Interviewer: The target is a rhodanese domain-containing protein from Alphaproteobacteria.

Target sequence: MSMTFSIGPAKLWRKIGTAPAPVIVDVRRPEDIEASNGLLPGSAARDPRDAETWTFERSTGPIVIVCEQGHERSQMAAAHLRARGLDACVLEGGYEAWRAATLPMIDRATALRIAPTSPSLWVTRRRPKIDRVACPWLIKRFIDPQARFLFVDPPNVPAVARESGAIPFDIEGVELSHEGERCSFDTMLKLFGLKNEPSLARLALIVRGADTARPDLAAEAVGLHAVSLGLSALSGDDDHGLLRHGFVVYDALFAWLRYAADERHNWPAKAA

Starting nanobody, numbered sequentially: EVQLVESGGGLVQAGGSLRLSCVASGIIIDTDLLAWYRQPPGNERDWVATIFQEKKIYADSVKGRFTVSRDNAKNTLYLQMNSLEPEDTATYYCWDSDESIWGQGTLVTVSS

Computed backbone of the complex, before any changes:
Amino acid sequence: MSMTFSIGPAKLWRKIGTAPAPVIVDVRRPEDIEASNGLLPGSAARDPRDAETWTFERSTGPIVIVCEQGHERSQMAAAHLRARGLDACVLEGGYEAWRAATLPMIDRATALRIAPTSPSLWVTRRRPKIDRVACPWLIKRFIDPQARFLFVDPPNVPAVARESGAIPFDIEGVELSHEGERCSFDTMLKLFGLKNEPSLARLALIVRGADTARPDLAAEAVGLHAVSLGLSALSGDDDHGLLRHGFVVYDALFAWLRYAADERHNWPAKAA
Amino acid sequence: EVQLVESGGGLVQAGGSLRLSCVASGIIIDTDLLAWYRQPPGNERDWVATIFQEKKIYADSVKGRFTVSRDNAKNTLYLQMNSLEPEDTATYYCWDSDESIWGQGTLVTVSS
Repeated sequence: MSMTFSIGPAKLWRKIGTAPAPVIVDVRRPEDIEASNGLLPGSAARDPRDAETWTFERSTGPIVIVCEQGHERSQMAAAHLRARGLDACVLEGGYEAWRAATLPMIDRATALRIAPTSPSLWVTRRRPKIDRVACPWLIKRFIDPQARFLFVDPPNVPAVARESGAIPFDIEGVELSHEGERCSFDTMLKLFGLKNEPSLARLALIVRGADTARPDLAAEAVGLHAVSLGLSALSGDDDHGLLRHGFVVYDALFAWLRYAADERHNWPAKAA
Repeated sequence: EVQLVESGGGLVQAGGSLRLSCVASGIIIDTDLLAWYRQPPGNERDWVATIFQEKKIYADSVKGRFTVSRDNAKNTLYLQMNSLEPEDTATYYCWDSDESIWGQGTLVTVSS
């Protein structure tokens, strides 16, 4: 049987920010990861010597193994996973090919300081809207696909963060919050090293416009604001349901920004 | 089909105890983030407790009185409620983050 056992950097990038997300496993040596200070978005480091025993979540997308150059280390790990019946391949040319293609990378030092473990646990105020939906979307799609979120009454957020180690966001007085006229989504993009990715930068304008009542920033801000209020009305007290449906909105909006933003009045059903 | 089914609710006098169960079917919940919520009469659902990995996290209003736990062999989430107060009267729901699903609820009534 002929199967694809590698994926190119550009093709992998097109899968990041989608659902189901690819599972990206970085098998570089810890010292090499530290020295480079760059992580592929949504990746997690694992020791390839343990590949036979690695566990994955039930709704796993395809697994992509990343080493320095895409050679023996990643190929051996991927082969072990395939022997277990998993859909696993290697990143063609490894981390070096990703870097050479100038594709987006997470700032490792910042990621480790803010969210040192995976699955990461995050906490914010109940009844999430706009910024408090966009931030979880960014985290889940680009930072930690295994992230979990808590929505609690505002006075409880600091205590929950201290007791559980959950990372607080979009509340007064924390690092991952509004800064001047920028919203928490802007802050996350900056800190994790994603602010210069063109589609995320455009999304940030839309989110900021909707979240801060600045429809002048992007024409789409009015639409995002209206849809967000509609989701809140439909979801009532179910904050997690609101988040789940909101992810569909952000997935679609991001896909539009990446692939379809210039399309006008010529979106026909393409022939079969 | 994935379902969460709560049980163990009922009428209890103030100061009493109840143990709620949430049995999962169609999934294995041993590594999931699981939570209990409650909806007092005429109010919105409020978070009560969360269990994730080895961490157990409680709302201030129940801390010290309620204990969340999990029995992986029975695929069941529990809420042990002690020193119950009339303010604990609510429909209690379990929730699984990984599947994004709610149970149907079990009513707890605490009389004075």

Designer: All structures and binding changes here are computer predictions, not laboratory measurements.

Interviewer: The first round puts asparagine in place of the binder's Ala59, aspartate in place of Glu99 and asparagine in place of Ser100. What happens?

Designer: Ala59 has no steady contact, while in CDR3, Glu99 forms a salt bridge with target Arg58 and Ser100 hydrogen-bonds to target Arg244. Predicted binding is unchanged, so the starting design remains the current lead. The shorter acid keeps the bridge and Asn100 rests against Arg244, which may explain the tolerance.

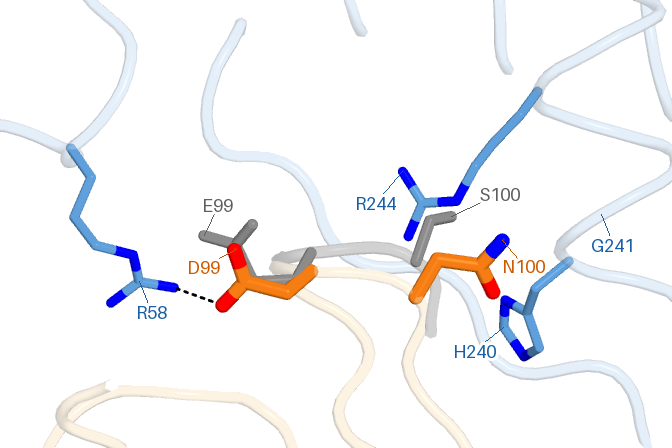
Asn100 and Asp99 near target Arg58 and Arg244, with old side chains gray, new ones orange and target residues blue. In every panel, a dashed line is a polar contact in that particular model; the description keeps to bonds found in a majority of the models.

Interviewer: What about glycine in place of Ile28, arginine in place of Ile57 and tryptophan in place of Tyr58?

Designer: Ile28's backbone hydrogen-bonds to target Arg58, Ile57 lies against target Val160 and Ser164, and the binder's Tyr58 has no stable partner. Predicted affinity decreases sharply. No reliable binding arrangement emerges, so I can only suggest that a charge suits the surface around Val160 poorly.

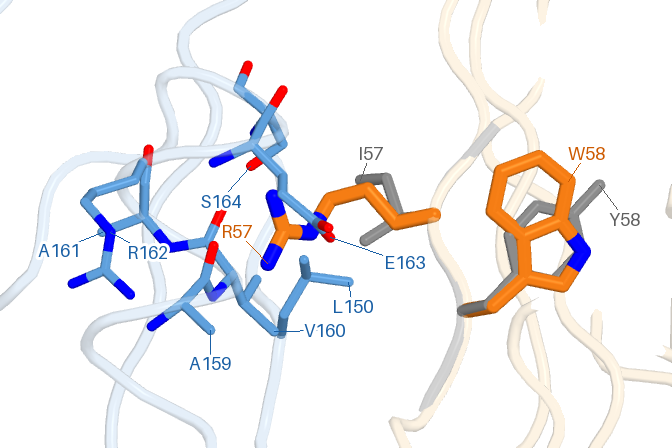
Binder Arg57 and Trp58, overlaid on the earlier pose, near target Val160 and Ser164.

Interviewer: And serine in place of Thr31, leucine in place of Gln53 and asparagine in place of Ser100?

Designer: Thr31 has no lasting contact, Gln53 grazes target Pro119, and Ser100 bonds to Arg244. This is expected to hurt. All three new residues find partners, but the binder's framework loses its packing against target Asp237 and a hydrogen bond to target His240, perhaps outweighing the gains.

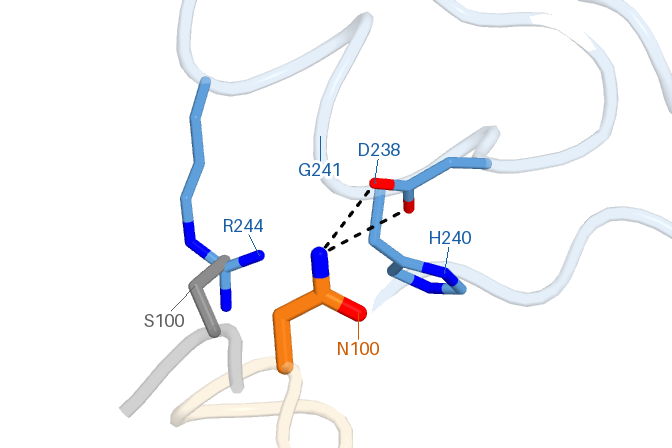
Asn100 beside target Asp238 and Arg244.

Interviewer: Next come phenylalanine in place of Tyr58, aspartate in place of Glu99 and glycine in place of Ser100.

Designer: Tyr58 is unengaged, while Glu99 and Ser100 hold target Arg58 and Arg244. Predicted binding is improved, and this becomes the current lead. Gly100 bonds to Arg244 through its backbone, though Asp99 has no steady partner. The binder's Asp32 and Ser97 now engage target Arg148, possibly because glycine lets CDR3 settle differently, but no edit can be credited alone.

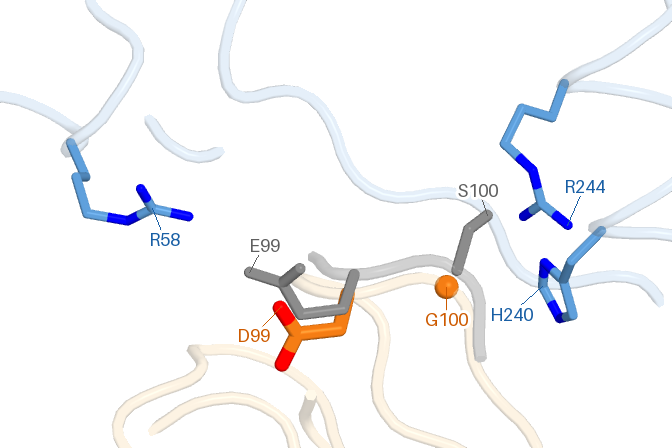
Gly100 and Asp99 near target Arg58 and Arg244.

Interviewer: How about alanine in place of Leu33, tyrosine in place of Asp98 and histidine in place of Gly100?

Designer: Leu33 leans on target Arg148, Asp98 forms a salt bridge with it, and Gly100 bonds to Arg244. The set is predicted to be very damaging. Tyr98 reaches target Glu57 and Arg58, and His100 meets Arg244, but the bridge from position 98 is gone. That lost charge pairing is a plausible cause.

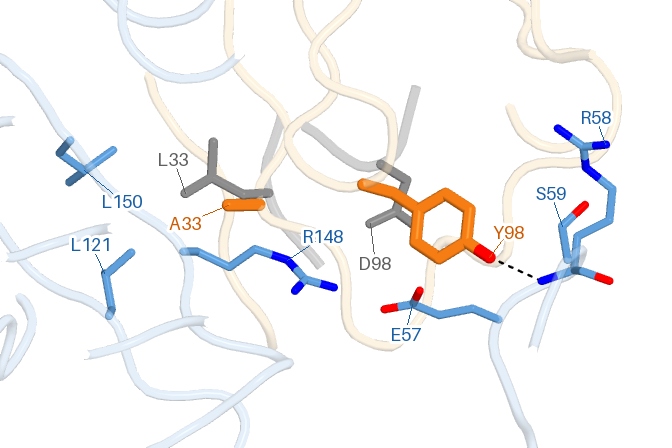
Tyr98 and Ala33 near target Glu57, Arg58 and Arg148.

Interviewer: What of leucine in place of Lys56 and serine in place of Gly100?

Designer: Lys56 has no regular target contact, and Gly100 has its backbone bond to Arg244. Predicted binding is reduced. Leu56 finds no partner, and Ser100 both bonds to and rests on Arg244, so the contacts don't explain the drop.

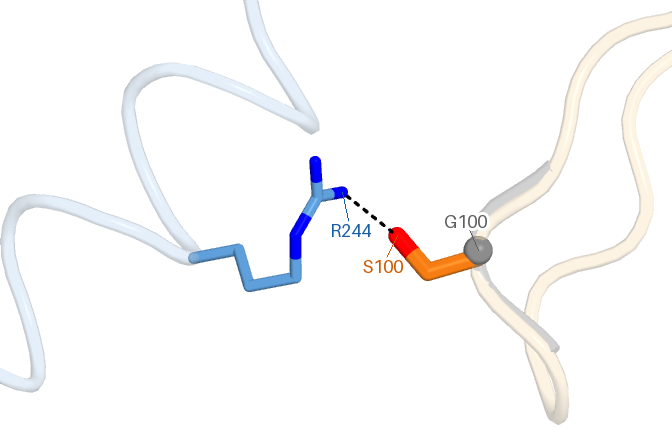
Ser100 beside target Arg244.

Interviewer: Suppose we put lysine in place of Ile28, aspartate in place of Glu54 and asparagine in place of Gly100?

Designer: In the current lead, only Gly100 of these holds the target steadily, at Arg244. Predicted affinity decreases. Asn100 settles against target His240 and Arg244, but hydrogen bonds from the binder's Ser97 to Arg148 and Trp102 to Asp238 disappear, suggesting a less favorable seating of the loop.

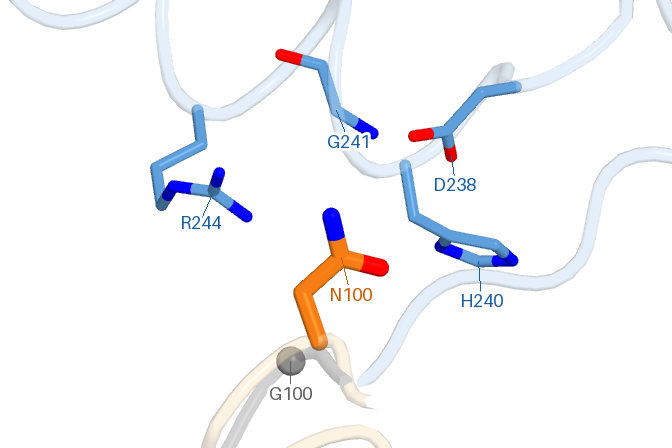
Asn100 near target Asp238, His240 and Arg244.

Interviewer: And glycine in place of Thr31, with leucine in place of Trp95?

Designer: Thr31 in CDR1 is unengaged, and Trp95 in CDR3 presses on target His240. The pair is predicted to be advantageous and becomes the current lead. Leu95 keeps that contact, the binder's Ser97 joins it, and Gly31 skims target Arg148. The smaller leucine may let the loop close around His240, though the glycine could also contribute.

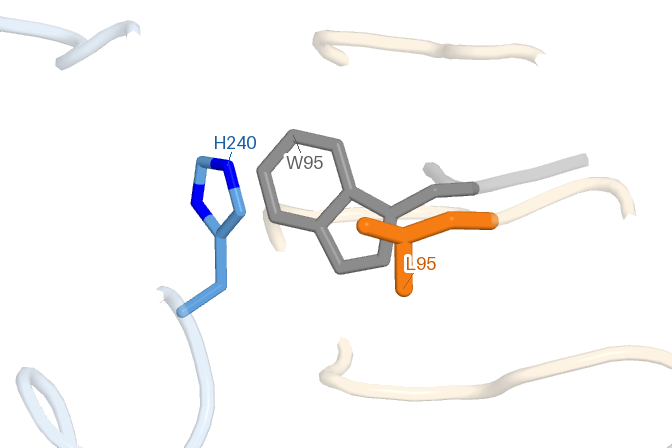
Leu95 against target His240.

Interviewer: What follows from tyrosine in place of Asp98, tryptophan in place of Asp99 and tryptophan in place of Gly100?

Designer: The aspartates now form salt bridges with target Arg148 and Arg58 respectively, and Gly100 only brushes Arg244. This is expected to hurt badly. The rings make contacts, with Trp100 covering target Leu243, Arg244 and Phe247, but both bridges vanish. Added bulk apparently cannot replace complementary charge here.

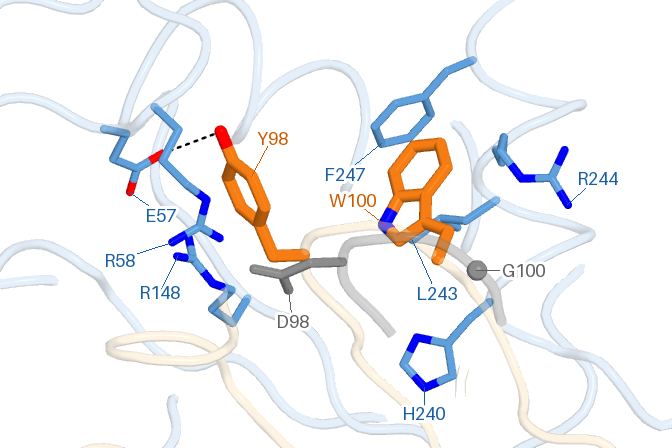
Tyr98 and Trp100 near target Glu57, Arg148, Arg244 and Phe247.

Interviewer: Then isoleucine in place of Leu33, arginine in place of Asp98 and leucine in place of Asp99?

Designer: Leu33 sits against target Arg148 and Leu150, and the aspartates pair with their arginines. Predicted binding is greatly reduced, with no trustworthy pose to inspect. Removing both acids and putting a positive charge near Arg148 is probably unfavorable.

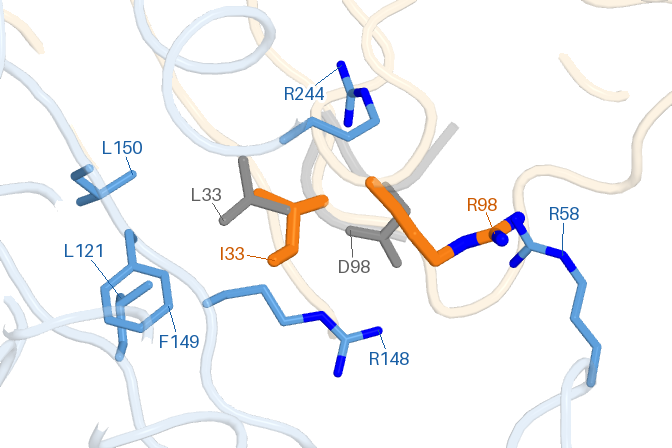
Ile33 and Arg98, overlaid on the earlier pose, near target Arg148 and Leu150.

Interviewer: Consider histidine in place of Gly31, lysine in place of Ile57 and methionine in place of Ala59.

Designer: Gly31 and Ala59 lightly touch target Arg148 and Asn156, while Ile57 rests on Val160 and Ser164. Predicted affinity decreases steeply. The binder shifts, Lys57 loses Val160, and the binder's Glu44 gives up its bridge to target Arg127 and approaches the like-charged Asp153. Losing the hydrophobic contact may help unseat it.

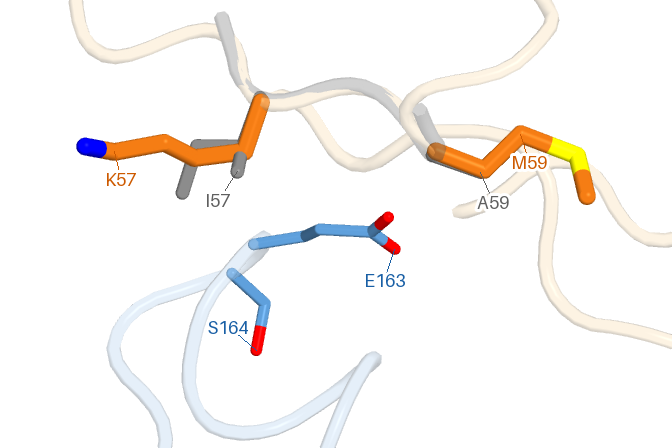
Lys57 and Met59 near target Glu163 and Ser164, with the old binder overlaid on the new pose.

Interviewer: What about tyrosine in place of Phe58, glutamate in place of Asp99 and serine in place of Gly100?

Designer: Phe58 has no steady partner, Asp99 pairs with target Arg58, and Gly100 grazes Arg244. Restoring these starting residues is predicted to be tolerated, and the current lead stays. Glu99 loses the bridge while Ser100 bonds to Arg244, perhaps an even trade. The trio's earlier advantage seems to depend on the surrounding sequence.

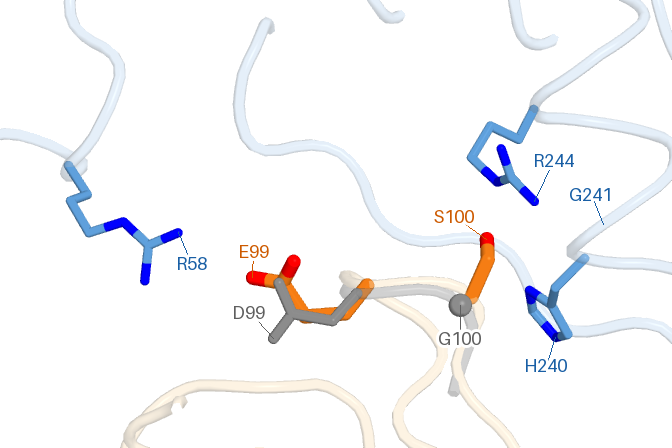
Ser100 and Glu99 near target Arg58 and Arg244.

Interviewer: And tryptophan in place of Phe52, with asparagine in place of Gly100?

Designer: Phe52 in CDR2 lies on target Pro119 and Arg148, and Gly100 is just within reach of Arg244. Predicted binding is essentially unchanged, so neither edit is kept. The larger ring also covers target Ser120 and Leu121, and Asn100 bonds to target Gly241's backbone. Extra contacts need not bring a gain.

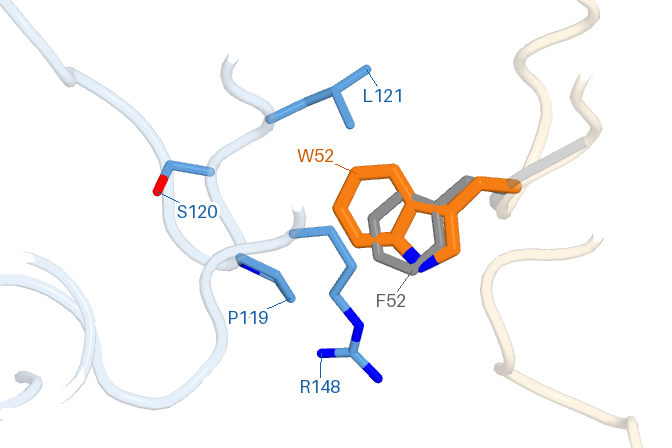
Trp52 against target Pro119, Ser120, Leu121 and Arg148.

Interviewer: What if tryptophan in place of Phe52 comes with leucine in place of Gln53 and asparagine in place of Ala59?

Designer: Phe52 contacts Pro119 and Arg148, Gln53 also rests on Pro119, and Ala59 skims target Asn156. Predicted affinity increases, making this the current lead. Trp52 again spreads across Ser120 and Leu121, while Leu53 and Asn59 touch the target only lightly. The broader ring plausibly suits this partly hydrophobic patch, but given the previous round, the credit belongs to the combination.

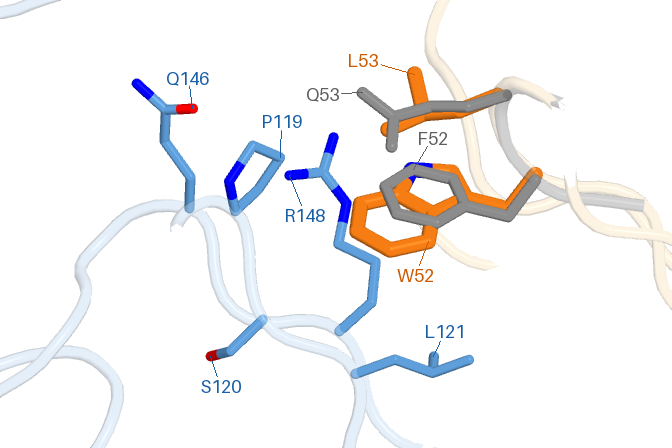
Trp52 and Leu53 near target Pro119, Leu121 and Arg148.

Interviewer: How does tryptophan in place of Leu95 fare with glutamine in place of Asp99?

Designer: Leu95 contacts target His240, and Asp99 pairs with target Arg58. They are expected to hurt substantially. Trp95 keeps His240, but the binder's Ser97 loses it, Trp52 loses part of its patch, and neutral Gln99 hardly reaches Arg58. Crowding and the missing charge could both matter.

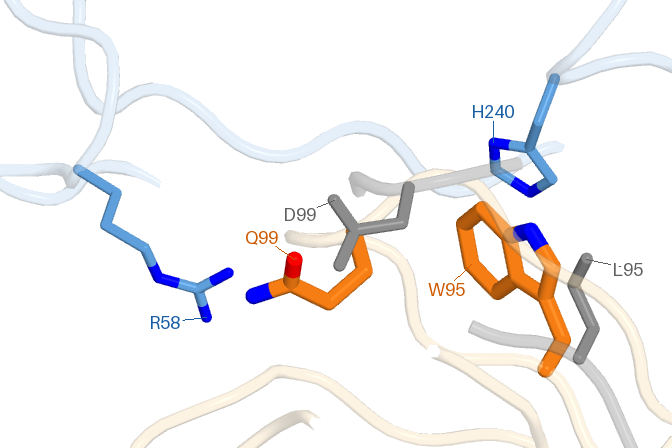
Trp95 and Gln99 near target His240 and Arg58.

Interviewer: And phenylalanine in place of Leu53, leucine in place of Ile57 and asparagine in place of Asp98?

Designer: Leu53 brushes target Pro119, Ile57 lies on Val160 and Ser164, and Asp98 pairs with Arg148. Predicted binding is reduced. Phe53 has no steady partner, Leu57 trades Val160 for target Glu163, and Asn98 offers Arg148 a hydrogen bond without the charge. Both shape and charge may matter, even in such conservative swaps.

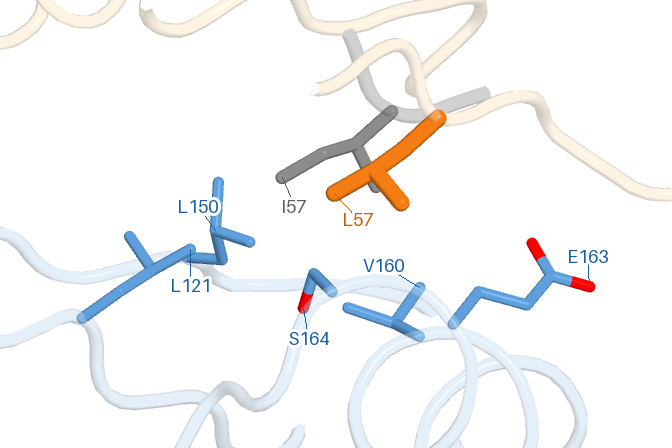
Leu57 near target Val160, Glu163 and Ser164.

Interviewer: Which design comes out best overall?

Designer: The current lead, with a confidently modelled interface and predicted binding greatly improved over the start. It carries Gly31, Trp52, Leu53, Phe58, Asn59, Leu95, Asp99 and Gly100.

Its sequence is: EVQLVESGGGLVQAGGSLRLSCVASGIIIDGDLLAWYRQPPGNERDWVATIWLEKKIFNDSVKGRFTVSRDNAKNTLYLQMNSLEPEDTATYYCLDSDDGIWGQGTLVTVSS

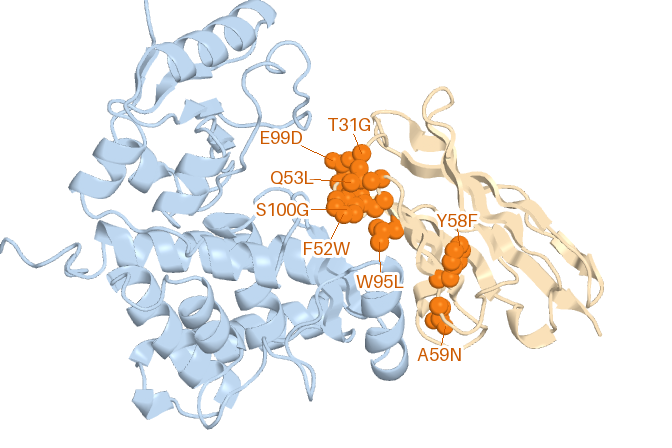
The final complex, with the target pale blue, the binder pale orange and changed side chains as orange spheres.

Interviewer: What does this target want from a binder?

Designer: The predictions favor acids facing its arginines: binder Asp98 at Arg148, Asp99 at Arg58, and framework Glu44 and Asp46 around Arg126. Binder Arg45 and Lys63 answer target Asp237 and Glu163, though these framework residues are never varied.

They also favor fitted hydrophobic side chains: binder Leu33 by target Leu150, Trp47 and Ile57 on Val160, an aromatic at 52 over Pro119, and Leu95 against His240. Position 100 does best kept small.

They disfavor removing the acid at 98 or 99, putting a positive charge at 57, or placing rings at 98 through 100. Because the edits come in groups, those warnings are inferences from recurring patterns.